# Designing a nanobody against a DUF4387 protein

The target is a DUF4387 domain-containing protein from Alphaproteobacteria.

Target sequence: MTARRLREIADIVRSKNAGPYRITFDILCRDRANYELIRDSGAITPATVARAYGLSESDISSFFAIDQANAIKVTIRRPRAQGASGEGDMYGCQQHVPLMSMLVPTP

Starting nanobody, numbered sequentially along its chain: QVQLVESGGGLVQAGGSLRLSCAASGFTSRDATMGWYRQAPGKEREFVAAIKLSTGRTYYADSVKGRFTISRDNAKNTVYLQMNSLKPEDTAVYYCAVRRWVGSYPSQLHIYWGQGTQVTVSS

In silico complex, binder last:
Amino acid sequence: MTARRLREIADIVRSKNAGPYRITFDILCRDRANYELIRDSGAITPATVARAYGLSESDISSFFAIDQANAIKVTIRRPRAQGASGEGDMYGCQQHVPLMSMLVPTP
Amino acid sequence: QVQLVESGGGLVQAGGSLRLSCAASGFTSRDATMGWYRQAPGKEREFVAAIKLSTGRTYYADSVKGRFTISRDNAKNTVYLQMNSLKPEDTAVYYCAVRRWVGSYPSQLHIYWGQGTQVTVSS
Repeated sequence: MTARRLREIADIVRSKNAGPYRITFDILCRDRANYELIRDSGAITPATVARAYGLSESDISSFFAIDQANAIKVTIRRPRAQGASGEGDMYGCQQHVPLMSMLVPTP
Repeated sequence: QVQLVESGGGLVQAGGSLRLSCAASGFTSRDATMGWYRQAPGKEREFVAAIKLSTGRTYYADSVKGRFTISRDNAKNTVYLQMNSLKPEDTAVYYCAVRRWVGSYPSQLHIYWGQGTQVTVSS
């Protein structure tokens, strides 16, 4: 078995609110080879991120690579504003958990 | 304008082999990654294999590792998927894809898909 969780490859996976209805995720690597694995393997795409969050692909508002920073930056539209329903994670402390659990094929 | 032409699909008995081809046109950048995804009836499209055109580095889903081999011919912008030891669970429509990062600060992902080629593996 050679696939690994994103959390095992990236050095930092973090989230930040981008207005009331959007969340931006950063996937940051210190190791260029790990960054290239995430960037190039095909495991992290708008389609796969959407599926991990129960969203349609159209809810992925941006999907960028920043080669100079070894970073992938993804912004999603969430179904509700943070804290709107009052149920589950009100403060977004687990917002990046589905992303961190995504499997990345390795050589 | 990127175009992808798949070929090589068909019907084969379990344990057999097929070779898929995907010829790409409309781009010349070596920063692209080409690969294969598949979709079985009633299932989501899943990653199979990919190759980075600039380096030749390959990536395989665990389910096909050791049985499938992806290779490239950069002069023809063509990738091949050699599928050996085929199993009934490999039955799917196989889609070629080209993944390109466009722009520079930041780069945006563009994915181009072929029309698909049917692979059917009978018991």

Every structure and binding outcome here comes from computation rather than experiment.

## The CDR loops and the target's R39–P46 stretch

If we swap K52P, W101Y and L109F into the starting design, our reference, does it hold the target any differently?

Prediction: Yes, it holds on far less well. In CDR2, proline gives up K52's salt bridge with target D40. In CDR3, Y101 loses tryptophan's hydrogen bond to the target's R39 backbone and its contact with I72, while F109 adds packing on target T45 and a backbone bond with F63. Framework contacts slip too, so no single mutation can be blamed.

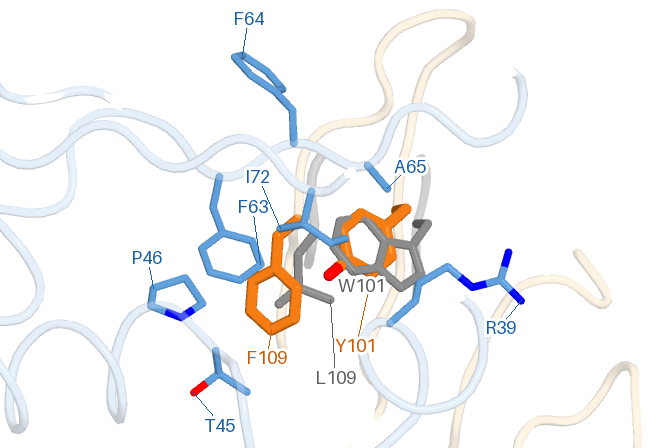
W101Y and L109F near target R39, T45, F63 and I72, with old side chains in gray, new ones in orange and target residues in blue. The close-ups each come from a single predicted structure, whose polar contacts are dashed; the text follows the consensus of the predictions, so the two can differ.

Do T33N, S107G and I111H reduce the binder's affinity?

Prediction: Yes, sharply. In the reference, CDR1's T33 grazes target D40, while in CDR3, S107 pairs backbones with target A65 and I111 rests on target T45. The variant cannot be placed reliably, so its own contacts are unknown.

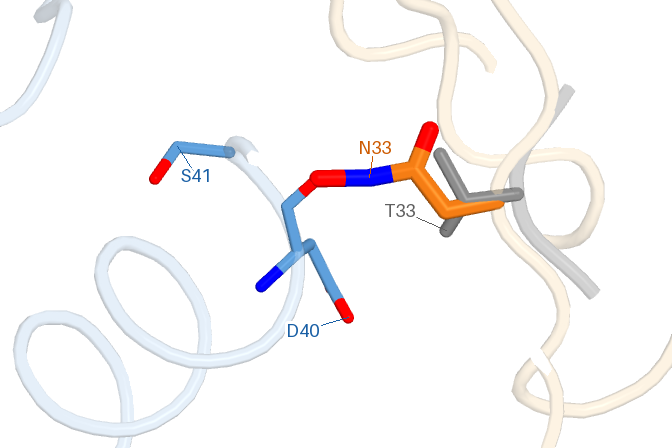
T33N beside target D40 and S41.

Is I111A on its own worth making?

Prediction: Probably not; binding falls steeply. Alanine removes most of the side chain that lies against target T45, and no dependable binding arrangement emerges. This modest-looking hydrophobic contact may help anchor CDR3, or isoleucine may support the loop's shape.

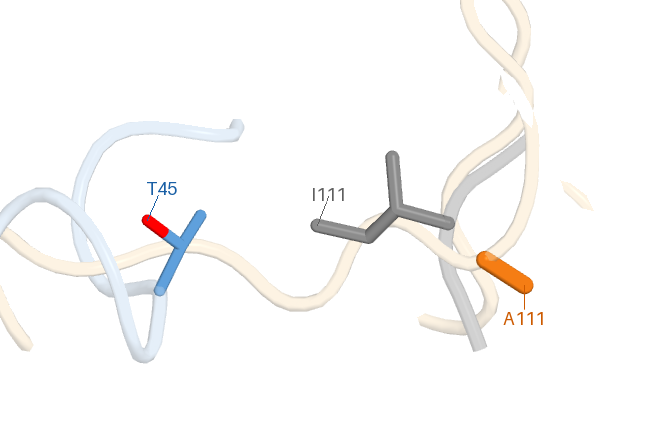
I111A near target T45, with the variant overlaid on the reference pose.

Does Y59D hurt or help binding?

Prediction: It hurts badly. The binder's Y59, in CDR2, spreads its ring over target L37, D40 and S41, and the variant has no trustworthy pose. Aspartate plausibly costs twice, removing that broad surface and bringing a negative charge toward the target's acidic D40.

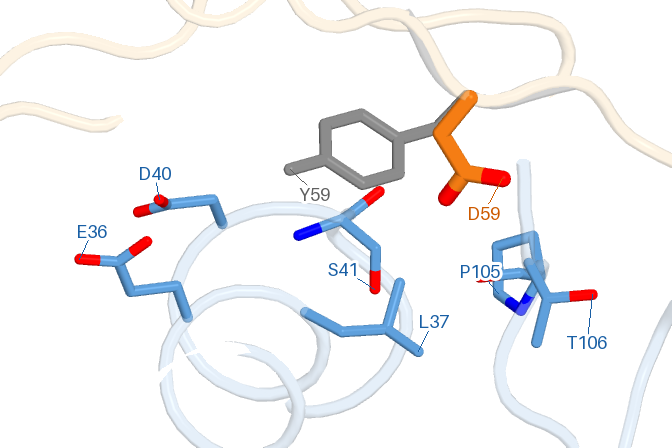
Y59D near target L37, D40 and S41, with the variant overlaid on the reference pose.

## Charged and polar contacts around target D40 and D67

Could you tell whether S107R tends to improve or spoil binding?

Prediction: It tends to improve it. Arginine keeps this CDR3 position's backbone hydrogen bond with target A65 and adds a salt bridge to target D67. It also comes near the target's positively charged R39, but the favorable pairing apparently outweighs that repulsion. This variant becomes the reference.

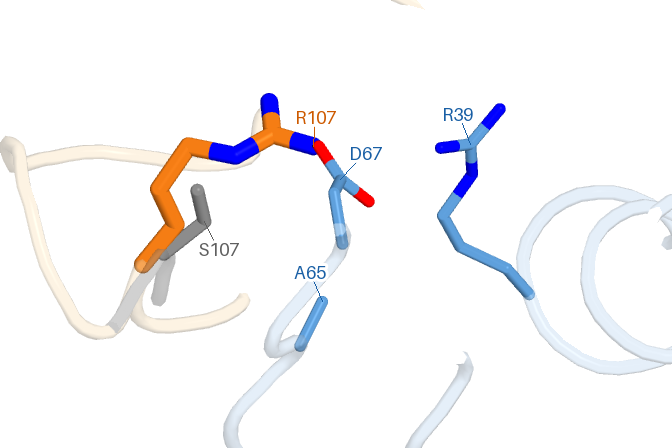
S107R among target R39, A65 and D67.

How do T33N, R99Y and R107M alter the interaction?

Prediction: The interaction is diminished. M107 keeps the backbone bond and lies against target A65 and D67, but cannot form the salt bridge. Y99, in CDR3, trades arginine's hydrogen bonds to the target backbone at R39 and I44 for bonds at D40, S41 and G42. N33, like threonine, only brushes target D40. Framework E44 also loses its salt bridge with target R51, so lost charge pairing may outweigh the new contacts.

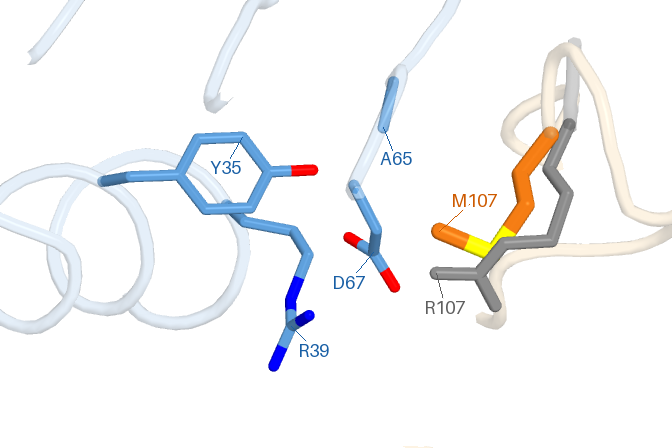
R107M with target Y35, R39, A65 and D67.

If we swap in K52Y, R57V and Y105D, does the binder's grip change?

Prediction: Yes, it loses much of its hold, and its position on the target becomes uncertain. CDR2 gives up the lysine that pairs with target D40, along with R57, which only skims target P107. CDR3 loses the ring that lies on target I66 and Q68. The combination leaves the cause open.

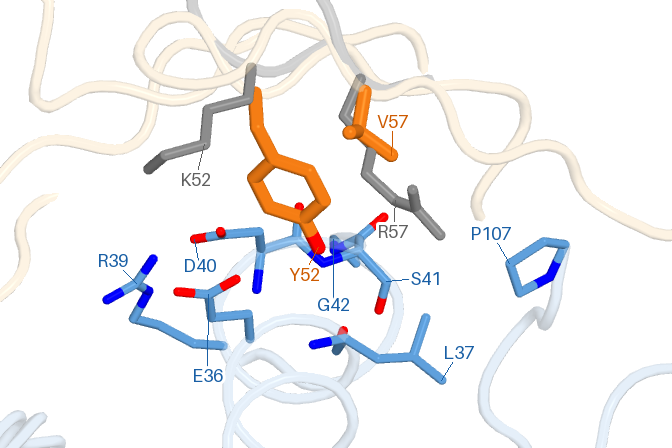
K52Y and R57V near target E36, D40 and P107, with the variant overlaid on the reference pose.

Does R107F reduce affinity for the target?

Prediction: Yes, by a large margin. The backbone bond with target A65 survives, but the salt bridge with D67 disappears and the ring finds no packing in exchange. Serine, arginine, methionine and phenylalanine all keep that backbone bond, which suggests that arginine's advantage lies in its charge rather than its bulk.

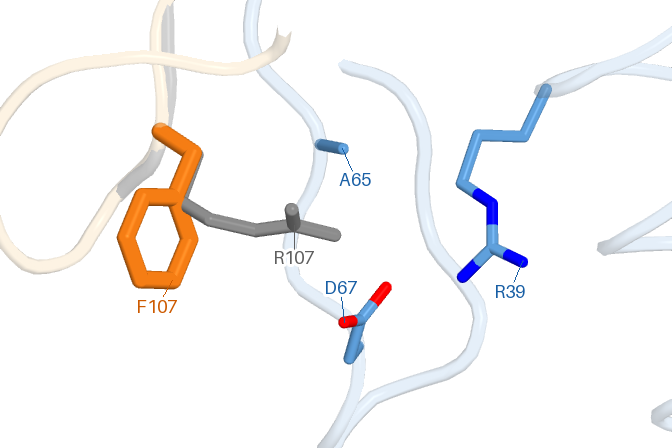
R107F beside target R39, A65 and D67.

## CDR3 along the target's G42–T45 loop

Are K52L, R99G and I111P worth making together?

Prediction: Probably not; binding drops heavily, with no convincing pose. These mutations remove the side chains that pair with target D40, bond to the target backbone at R39 and I44, and lie on target T45. Glycine and proline could also disturb CDR3, one by loosening its backbone and the other by constraining it.

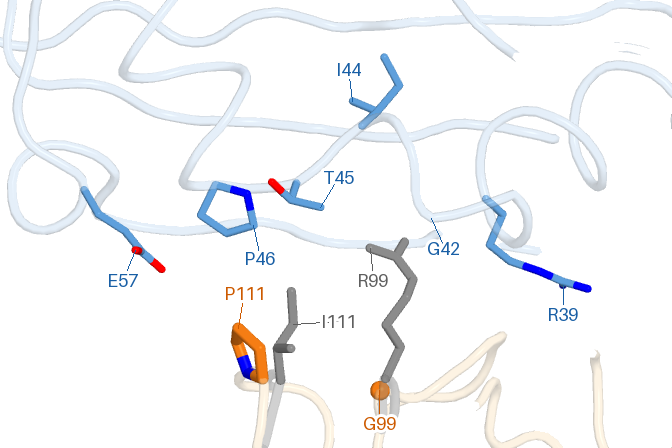
R99G and I111P near target R39, G42, I44 and T45, with the variant overlaid on the reference pose.

Does R99S alone hurt or help?

Prediction: It hurts greatly. Arginine reaches the target backbone at R39 and I44 and lies against G42, whereas serine makes no lasting contact. Other contacts shift, including a new bond from binder T33 to the target's D40 backbone, without making up the loss. Position 99 seems to need a long reach with hydrogen-bond donors at the tip.

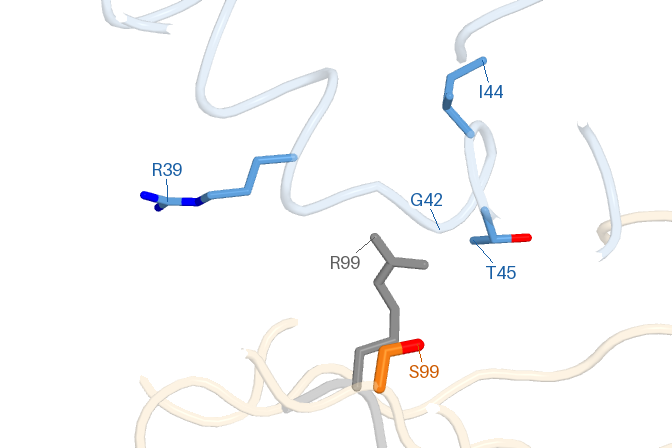
R99S by target R39, G42, I44 and T45.

Would you expect I111F to improve or spoil binding?

Prediction: It tends to spoil it, severely. Phenylalanine sits on target T45 just as isoleucine does, so the contacts do not explain the drop. Since the smaller alanine also fares badly, the site may need isoleucine's particular size and branched shape.

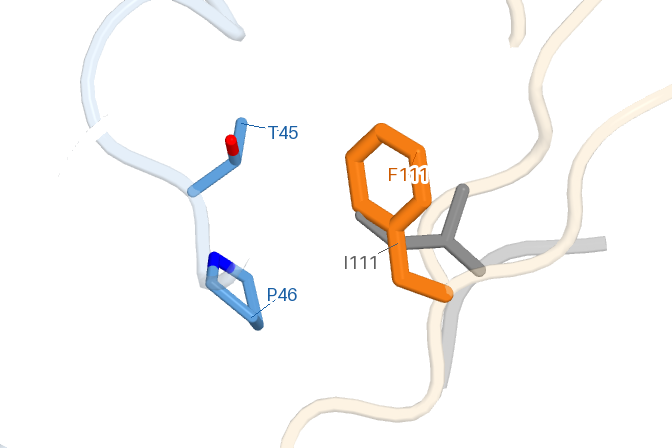
I111F next to target T45 and P46.

## The target's L37–S41 patch and F63–Q68 stretch

How do T33V, A50S and Y59W change the interaction?

Prediction: The interaction is weakened. V33 presses on target D40, where threonine makes only glancing contact. S50, in CDR2, turns alanine's slight touch into a hydrogen bond with the target's S41 backbone. W59 keeps tyrosine's partners and extends to target P105 and P107. The contacts offer no clear reason for the decline, a reminder that touching more of the target need not improve the fit.

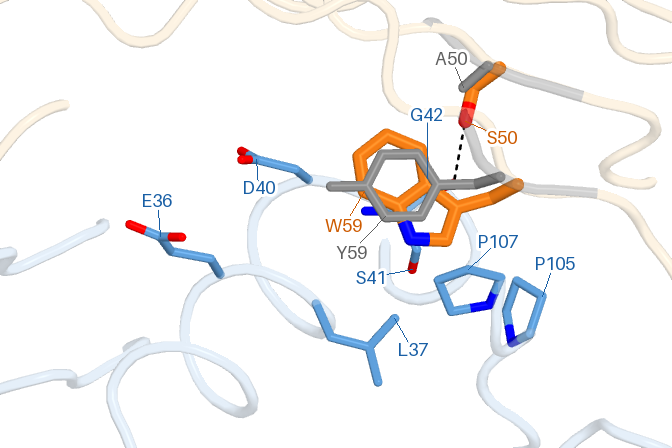
Y59W and A50S near target L37, D40, S41, P105 and P107.

If we swap in T33S, W101Y and Y105G, does the binder hold on any differently?

Prediction: Yes, it holds on better. Y101 keeps tryptophan's packing on target R39, F63 and A65, gives up F64, and makes a hydrogen bond to the R39 backbone that the current reference lacks. G105 abandons tyrosine's contacts with target I66 and Q68 and only grazes A65, while S33 stays marginal at target D40.

The new bond or a more flexible CDR3 could contribute, but neither is tested alone. W101Y also appears in the opening variant, so its presence there does not make it the cause of that loss. All three mutations carry forward into the new reference.

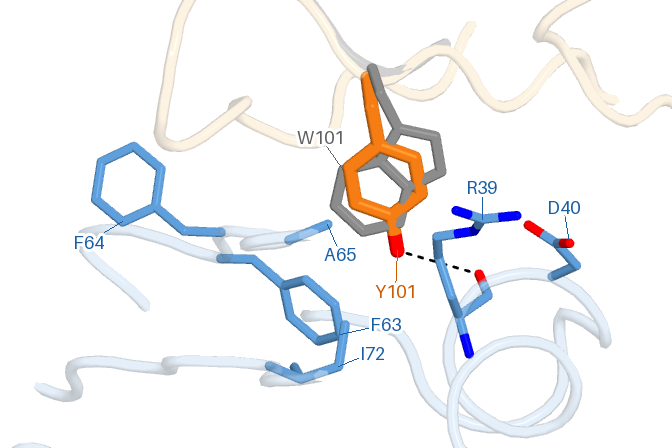
W101Y among target R39, F63, F64, A65 and I72.

Do S33Y, K52E and I111N reduce the binder's affinity?

Prediction: Yes, greatly, and the binder settles in a different pose. E52 leaves target D40, which would be expected to repel it, and instead pairs with target K73 and lies on F64 and I66. Y33 moves to target I66 and Q68, while N111 has no stable partner to replace target T45. The new salt bridge belongs to a poorer arrangement overall.

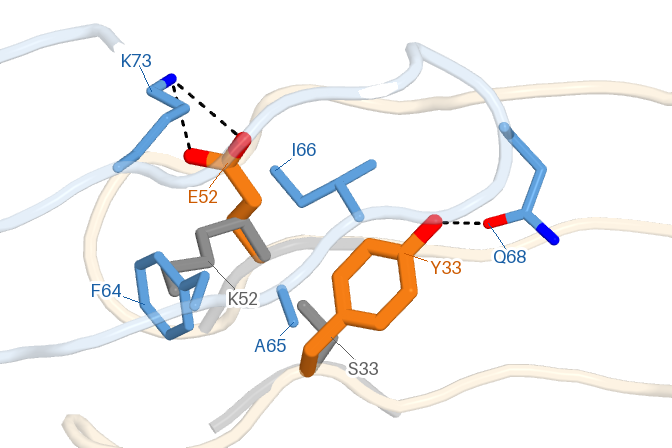
K52E and S33Y near target F64, I66, Q68 and K73, with the reference binder overlaid on the new pose.

Is the combination of S33Q, R99K and G105S worth it?

Prediction: Probably not; binding falls a long way and no reliable pose is found. Binder positions 33 and 105 make little contact in the reference, whereas R99 bonds to the target's R39 backbone and lies on G42. Lysine keeps the charge but lacks arginine's flat, forked tip. That may matter, though the other mutations could contribute.

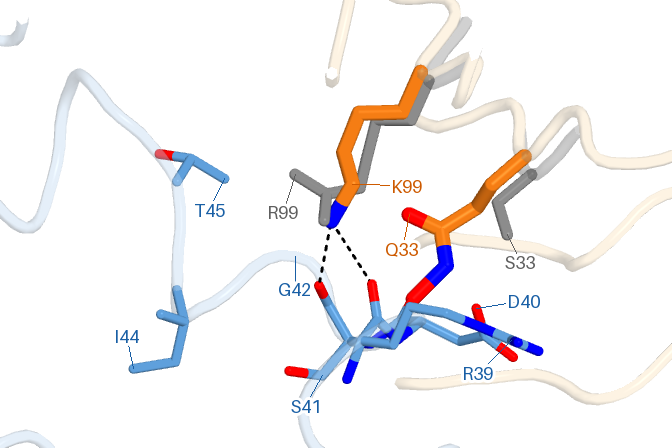
R99K and S33Q near target R39, D40 and G42.

Do Y101N, P106L and L109M hurt or help?

Prediction: They hurt considerably, leaving the pose unresolved. In the reference, Y101 lies on target R39, F63 and A65, P106 on target F64 and I66, and L109 on target P46 and F63. Removing an aromatic ring, a rigid proline and a branched leucine together probably undoes CDR3's fit against this largely hydrophobic surface.

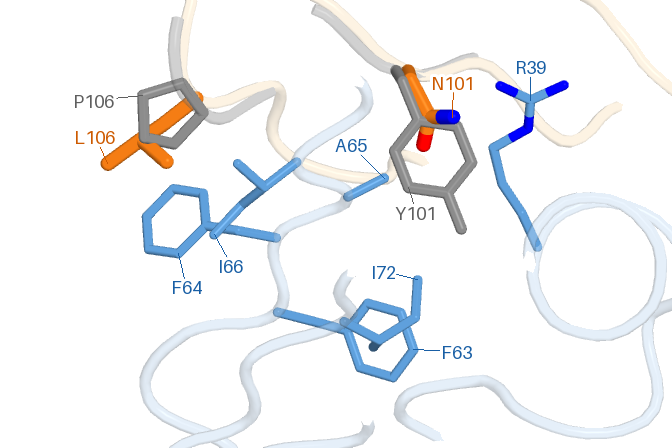
Y101N and P106L near target R39, F63, F64, A65 and I66.

## What this target wants from a binder

The best design carries T33S, W101Y, Y105G and S107R. It is predicted to bind far better than the starting nanobody, and its interface is modelled with confidence.

Final sequence: QVQLVESGGGLVQAGGSLRLSCAASGFTSRDASMGWYRQAPGKEREFVAAIKLSTGRTYYADSVKGRFTISRDNAKNTVYLQMNSLKPEDTAVYYCAVRRYVGSGPRQLHIYWGQGTQVTVSS

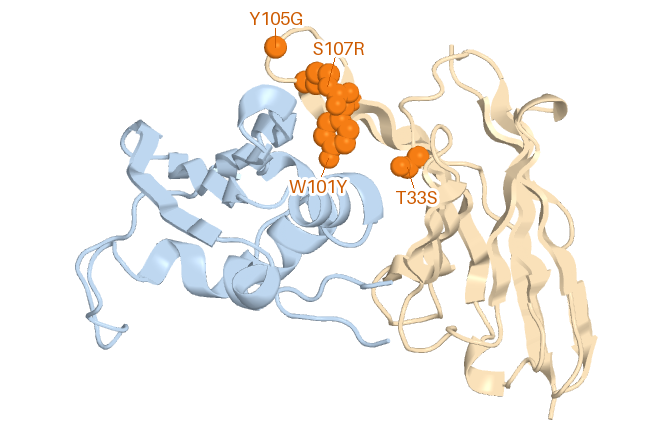
The whole final complex, with the target in pale blue, the binder in pale orange and side chains that differ from the start as orange spheres.

The predictions favor arginine at binder position 107 to pair with target D67, arginine at 99 to reach the target's R39 backbone, isoleucine at 111 against target T45, and tyrosine at 59 over target L37, D40 and S41. Single mutations support each of these choices.

With less direct evidence, they favor lysine at 52 opposite target D40, tyrosine at 101, and P106 and L109 against the target's F63 and F64, with small residues accepted at 33 and 105. The modelled framework contributes too: Y37 and F47 meet the target around G42, E44 lies on target R51, and D62 and K65 reach the ends of the target chain.

The predictions argue against acidic residues facing target D40, a short side chain at 99, phenylalanine at 107, and either shrinking I111 to alanine or enlarging it to phenylalanine. They favor well-placed charges and closely fitting shapes over extra contact for its own sake.